# Reading a minibinder's interface with a Uma2 family endonuclease

Target, a Uma2 family endonuclease from Actinomycetes (possibly a single domain): MTVDDMALLPPDVGRYELVGGRVELSHPQVLWHARAVSRLAYAVGLRAPRGLEVLFAPVVIFNDERTHCRRPDLTVFSRDAWAEPWLASPPLLAVEVASAETAARDYRQKFFEYAEFGIPAYWIIGPDKHWPAIDEFRLDDGEYRHVQQIAGEDAFATDFPFPLRLVPHWLFADGPWRERISGEGA

Starting minibinder: MRLSEALRELLEAFKENGDLDGDDIHEILEFFIEHYGLEFDDVLDELQKQVKEANDDGDDDGSDDFLQLFFYFLKFRAKYQREQRERER

Predicted starting complex, target first:
């Protein structure tokens, strides 16, 4: 099965990914996950330079045979890489919002896949929504190197793909998250 | 015992018992941190080294096992940090 075959599957069953031509289906995203991804897209998008796209759950094609695709929870990529209908080159950043249950195996597979594809930055966020952590990985000589872990109410700060600050807590918590998520003030 | 040997023994205990839970692992790692003076970064570096070596050798099961332990240790580090801050309050 290719991505083009996958696009013909029933759209209301769930999200589809392809692993070696085999369809993988995820259950509908639970509310706390949707919240975190939505807030992440807001915070990252607010700071993104004009030449960068910030999209949630885009289809990314990893191979020329179009038999392997993933849908990272968030991507950042150059508008110069825009391709219809699916992204077919490595984004600058892929982000996964993890749960304790969903997939130690999936994140391990993606860890190798994203590095091999050449995605320069990979973030894993979670899994405890009450004390979430952001773990930042950067591509170095074909493999990911762990850069930092920032958790709870501390501010995560990075310069790649552009200067950005995030407070992990405010991706998930009730309250004035718009004012607090960047960690720069009330 | 070298850190690499200790991590291999921990991994084998995971696989043999099949029933080690996060609390058991948390207690073992907390003991190593506090009594042997291990740094989180030293453990993370060794786990990444083991993943790389297994991957380079074509040992897919071994690389996956060490990566699983690596991600588990990242969760442990975050939980340990929270607990230390709660004790200081």
């Amino acid at each position: 099965m290719t991505v083009d075959d996958m696009a013909l599957l029933p759209p209301d069953v769930g999200r589809y990914e392809l692993v070696g031509g085999r369809v993988e289906l995820s259950h509908p995203q639970v509310l706390w996950h949707a919240r975190a991804v939505s807030r992440l897209a807001y915070a990252v998008g607010l700071r993104a330079p004009r030449g960068l796209e910030v999209l949630f759950a885009p289809v990314v094609i990893f191979n020329d045979e179009r038999t392997h695709c993933r849908r990272p929870d968030l991507t950042v990529f150059s508008r110069d890489a825009w391709a219809e209908p699916w992204l077919a080159s490595p984004p600058l950043l892929a982000v996964e919002v993890a749960s304790a249950e969903t997939a130690a195996r999936d994140y391990r597979q993606k860890f190798f896949e994203y590095a091999e594809f050449g995605i320069p930055a990979y973030w894993i966020i979670g899994p405890d929504k009450h004390w979430p952590a952001i773990d930042e990985f950067r591509l170095d000589d074909g493999e990911y190197r762990h850069v930092q872990q920032i958790a709870g109410e501390d501010a995560f700060a990075t310069d790649f793909p552009f200067p950005l600050r995030l407070v992990p807590h405010w991706l998930f918590a009730d309250g004035p998250w718009r004012e607090r998520i960047s960690g720069e003030g009330a | 015992m070298r850190l690499s040997e200790a991590l291999r023994e921990l991994l084998e205990a995971f696989k043999e018992n099949g029933d080690l839970d996060g609390d058991d692992i948390h207690e073992i790692l907390e003991f190593f941190i506090e009594h042997y003076g291990l740094e989180f970064d030293d453990v993370l570096d060794e786990l990444q080294k083991q993943v790389k070596e297994a991957n380079d050798d074509g040992d897919d099961d071994g690389s996956d096992d060490f990566l699983q332990l690596f991600f588990y240790f990242l969760k442990f580090r975050a939980k340990y940090q929270r607990e230390q801050r709660e004790r200081e309050r």

The site combines a helical face of the target (R108, F111, F112), a stretch of strands (including D135, F137, E143 and H146) and loops around W131. Binder helices 3 and 4 lie against it. Residues numbered above 100 belong to the target, and all others to the binder.

All structures and binding outcomes here come from prediction, and none is measured. Each candidate is made from and compared with the parent sequence, the best design up to that point.

## Helix 4 and its neighbors

Problem: What happens when helix 4 receives L67V, R82K and R85K?

Solution: Predicted affinity falls sharply, and no reliable binding arrangement emerges. In the parent, L67 rests against R108, F111 and F112, while R82 and R85 lie on W131 and form salt bridges with D128 and D154, respectively. Valine is shorter than leucine, and lysine lacks arginine's flat guanidinium group, but the cause cannot be separated out.

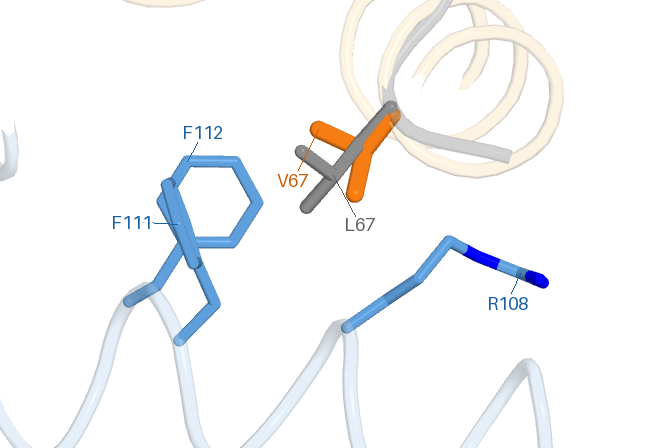
L67V near target R108, F111 and F112, with the variant overlaid on the earlier pose (old side chain gray, new orange, target residues blue). Only one of the repeated predictions is pictured each time, with dashes for its possible hydrogen bonds; the text counts only contacts that most of the models share.

Problem: How do L67F, Q81F and R82T fare together?

Solution: They are predicted to be neutral, so the parent stays. The binder shifts, and F67 trades F112 for A104 and Y107. F81 loses steady contact with W131, and T82 keeps W131 but not the D128 salt bridge. New contacts, including a hydrogen bond from N55 to R108, may offset these losses.

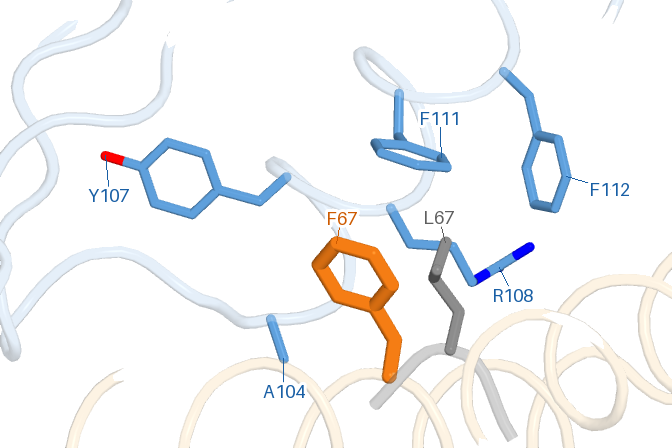
L67F with target A104, Y107, R108, F111 and F112.

Problem: What about S63A, L67A and R85K?

Solution: The calculation shows no real preference, and the parent is kept. The binder again moves: A63 meets R108, and A67 sits against A104, Y107 and R108. K85 leaves W131 but still pairs with D154. Repositioning may be what accommodates the small side chain at 67.

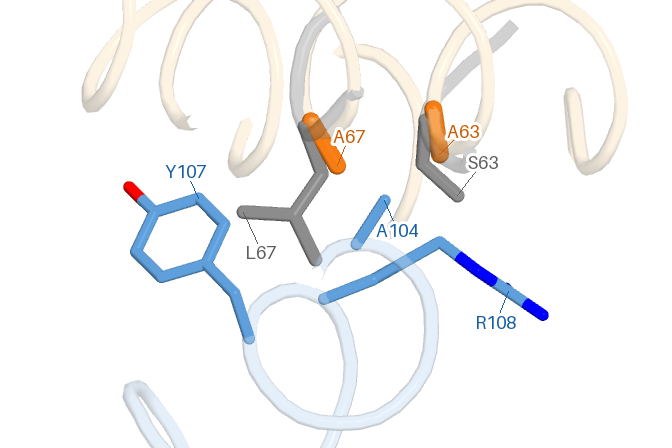
L67A and S63A near target A104, Y107 and R108, with the old binder overlaid on the new pose.

Problem: How does a candidate with Q48M, F71Y and R77L compare?

Solution: It badly underperforms in silico, with no dependable pose. The parent's Q48 hydrogen-bonds to the Y144 backbone, R77 lies on Q149, and F71 nestles among R108, F111, I124 and F137. Methionine gives up the polar amide, and tyrosine may put a hydroxyl in greasy surroundings, though no single mutation can be blamed.

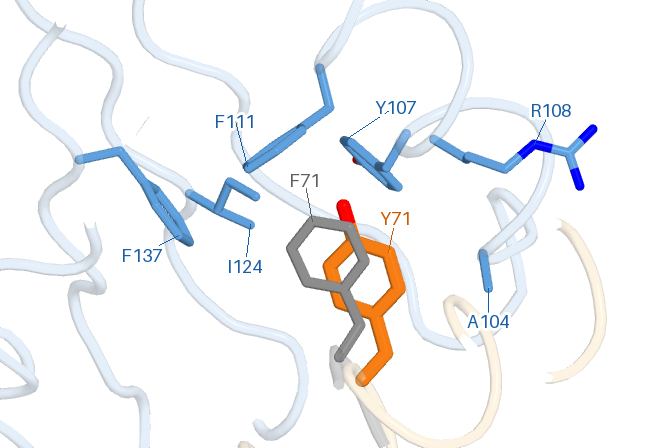
F71Y with target Y107, R108, F111, I124 and F137.

## Helix 3 and the middle of helix 4

Problem: What does K52S, in helix 3, do alone?

Solution: Predicted affinity rises, and this candidate becomes the parent sequence. Serine replaces the salt bridge to E143 with a hydrogen bond. N55 also bonds to E143, and Q48 moves its backbone hydrogen bond from Y144 to H146. The shorter side chain plausibly lets helix 3 settle against this strand.

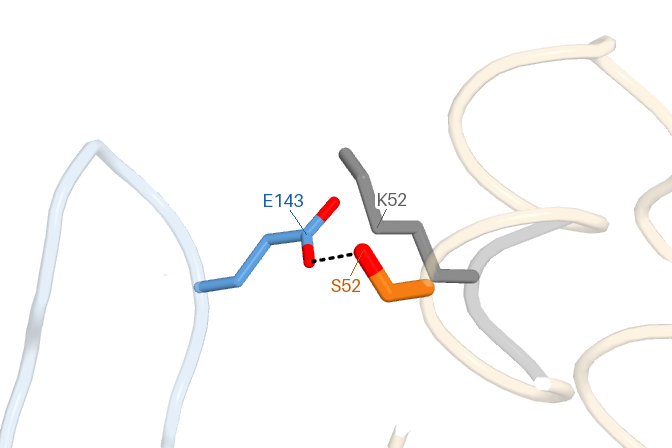
K52S with target E143.

Problem: What follows from L67A with F71L?

Solution: The calculation strongly disfavors the pair. A67 only grazes R108 and F112, while L71 keeps R108 but loses Y107, F111, I124 and F137. Shrinking two neighboring side chains probably leaves the hydrophobic patch underfilled. L67A appeared in a neutral candidate earlier, with F71 intact.

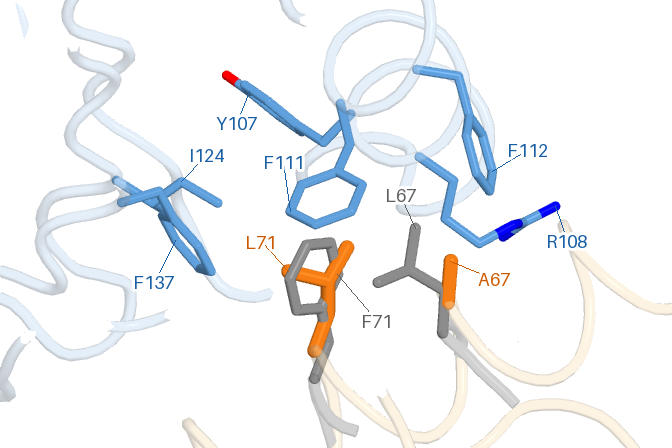
F71L and L67A with target Y107, R108, F111, F112, I124 and F137.

Problem: How do Q48R and F70M perform?

Solution: They are predicted to be highly deleterious. R48 gives up the H146 backbone hydrogen bond and brings positive charge close to R145, which may repel it. M70 keeps F137 but exchanges H146 for F111. Either mutation could contribute.

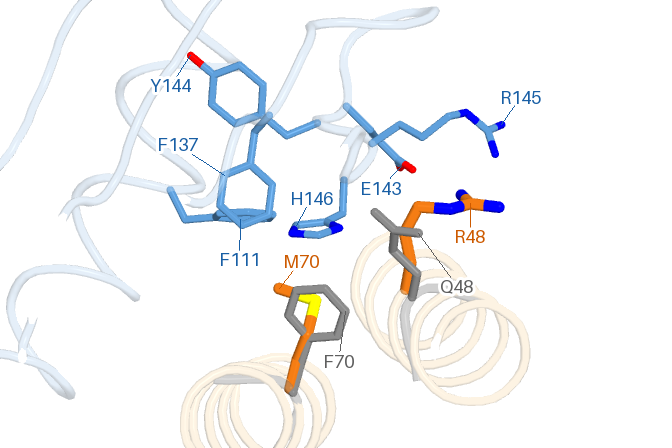
Q48R and F70M with target F111, F137, R145 and H146.

Problem: What is the effect of L67V, Q68V and F71M?

Solution: Predicted affinity falls steeply. Both valines keep the partners their predecessors had. M71 retains F111 and I124 and reaches A104, but loses Y107, R108 and F137. A flexible chain may be a poor substitute for the broad ring, although the valines could also matter.

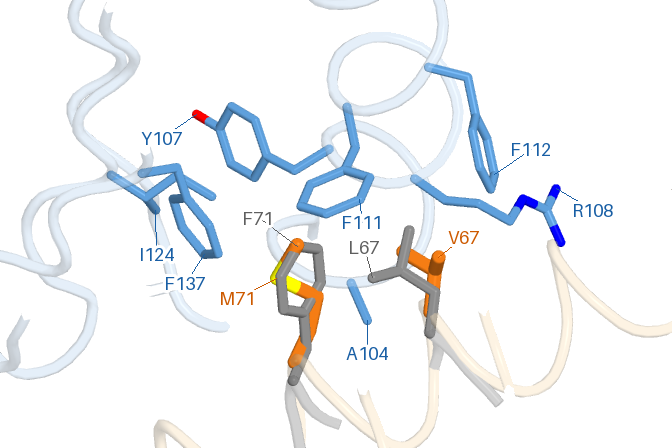
F71M and L67V with target A104, Y107, R108, F111, F112, I124 and F137.

Problem: How does S52K combined with F71L fare?

Solution: This candidate underperforms by a wide margin in silico. K52 regains its E143 salt bridge, undoing the hydrogen-bond arrangement that came with serine. L71 touches only Y107 and R108, again missing F111, I124 and F137. Both the reversal and the lost ring probably carry a cost.

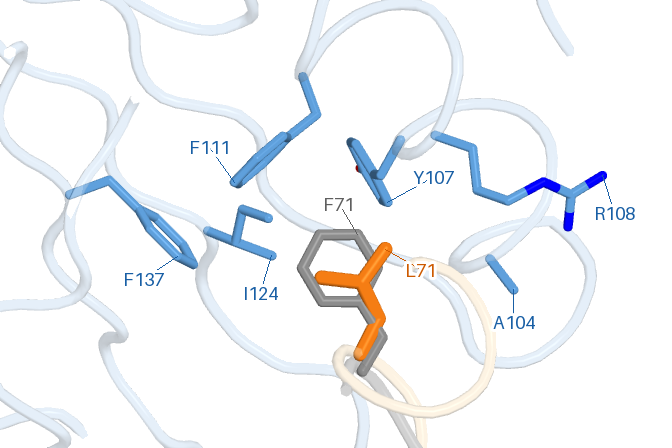
F71L with target Y107, R108, F111, I124 and F137.

## Along the strands and around R108

Problem: What do L74F and R82K do in helix 4?

Solution: The calculation heavily disfavors them and finds no trustworthy pose. The parent's L74 fits against D135 and H146, with a backbone hydrogen bond to Q149. Phenylalanine may crowd that spot, or lysine may serve D128 and W131 less well than arginine.

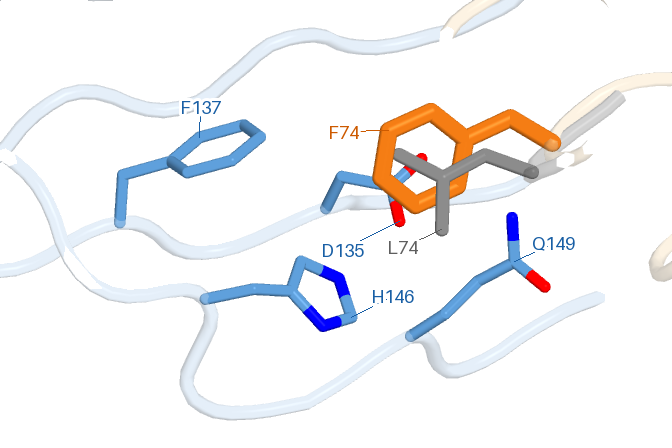
L74F with target D135, F137, H146 and Q149.

Problem: What comes of Q50M in helix 3 and Q68F in helix 4?

Solution: The pair is predicted to be beneficial, and both mutations carry forward. Position 50 has no lasting target contact before or after, and F68 lies against R108 as glutamine did. An aromatic ring can suit arginine's positive charge, but the contacts do not explain the gain.

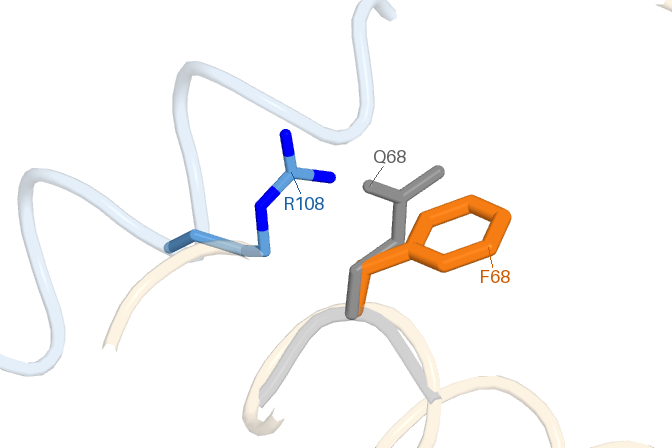
Q68F with target R108.

Problem: How do Q48E, N55K and F68E compare with this parent?

Solution: The candidate outperforms it in silico and becomes the new parent. E48 keeps the H146 backbone hydrogen bond and lies against R145. Where N55 only brushed E143, K55 rests on F112 and forms a salt bridge with E116. E68 keeps contact with R108 and adds a salt bridge. Charge matching is a likely reason, with credit belonging to the set.

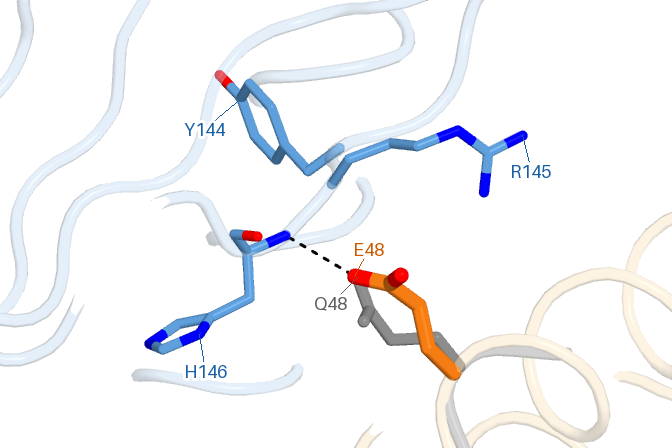
Q48E with target Y144, R145 and H146.

## Helix 4 toward the W131 loop

Problem: What results from S63A, L74Q and R85Y?

Solution: Predicted affinity falls substantially. A63 sits more closely on F112, and Q74 adds hydrogen bonds to D135 and H146. Y85 stays on W131 but cannot form the D154 salt bridge, and A78 loses its backbone hydrogen bond to W131.

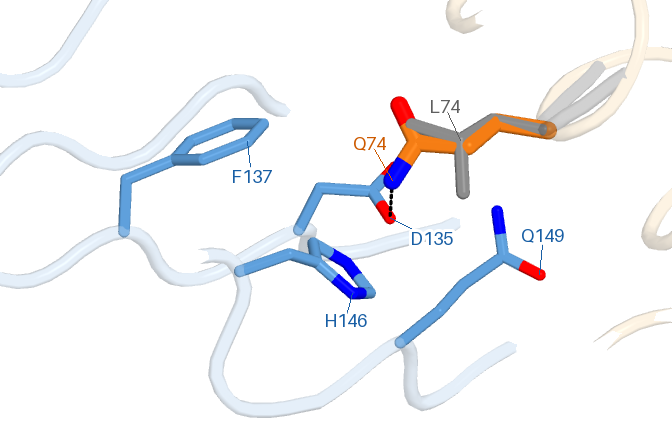
L74Q with target D135, F137, H146 and Q149.

Problem: And S63A with L74Q, leaving R85 in place?

Solution: These too are predicted to be strongly deleterious, so R85Y is not needed for a large drop. A63, like serine, only skims F112, and Q74 again bonds to D135 and H146. Suspicion falls on L74Q, though it is never tested alone: its hydrogen bonds may not repay the cost of stripping water from an amide.

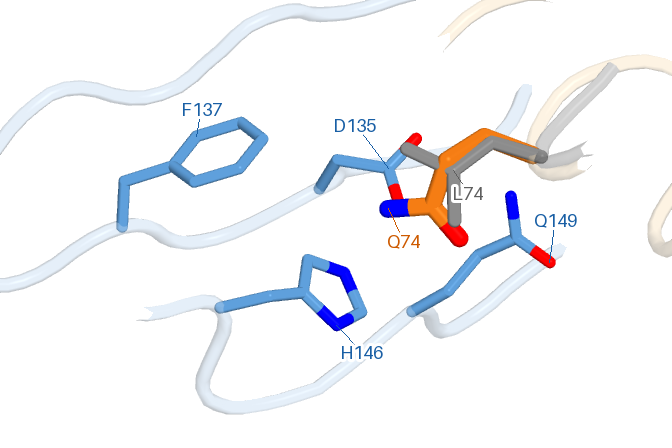
L74Q beside target D135, F137, H146 and Q149.

Problem: What does K75F do alone?

Solution: The calculation disfavors it, though less severely. F75 keeps P127 and adds I124, and E68 gains a salt bridge with R105. However, E48 leaves R145 and Q81 leaves W131. The ring may nudge the binder enough to loosen both ends of the interface.

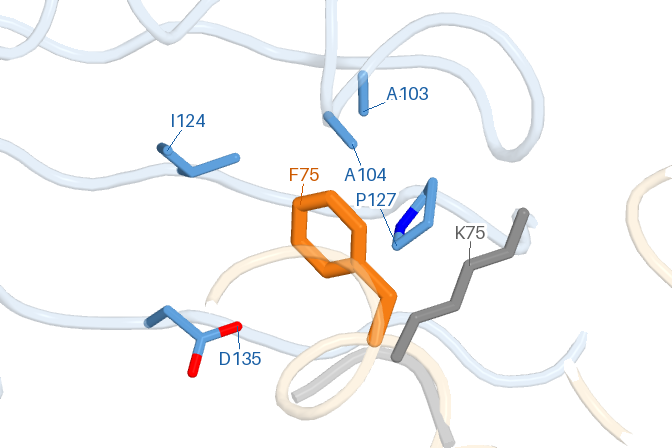
K75F with target I124, P127 and D135.

## What the target wants

The best design carries Q48E, Q50M, K52S, N55K and, by way of phenylalanine, Q68E. It far outperforms the start in silico, with a confidently predicted interface.

Final sequence: MRLSEALRELLEAFKENGDLDGDDIHEILEFFIEHYGLEFDDVLDELEKMVSEAKDDGDDDGSDDFLELFFYFLKFRAKYQREQRERER

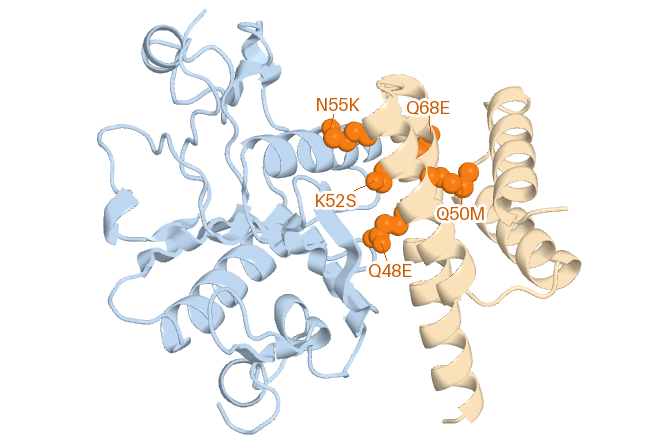
The final complex, with the target pale blue, the binder pale orange and side chains that differ from the start as orange spheres.

The predictions favor a hydrophobic center on helix 4: L67 on R108, F111 and F112, F70 on F137 and H146, F71 on Y107, R108 and I124, and L74 on D135 and H146. Every candidate replacing F71 or L74 fares far worse, although each has other mutations too. Position 67 can be larger or smaller in candidates where the binder shifts.

Around this center, the predictions favor a small hydrogen-bonding serine at 52 for E143, acids at 48 beside R145 and at 68 beside R108, and lysine at 55 for E116. D64 also pairs with R108, while R82 and R85 lie on W131 and pair with D128 and D154. The predictions argue against phenylalanine at 75 and, less directly, against positive charge at 48, a polar or bulkier residue at 74, and giving up the phenylalanine at 71.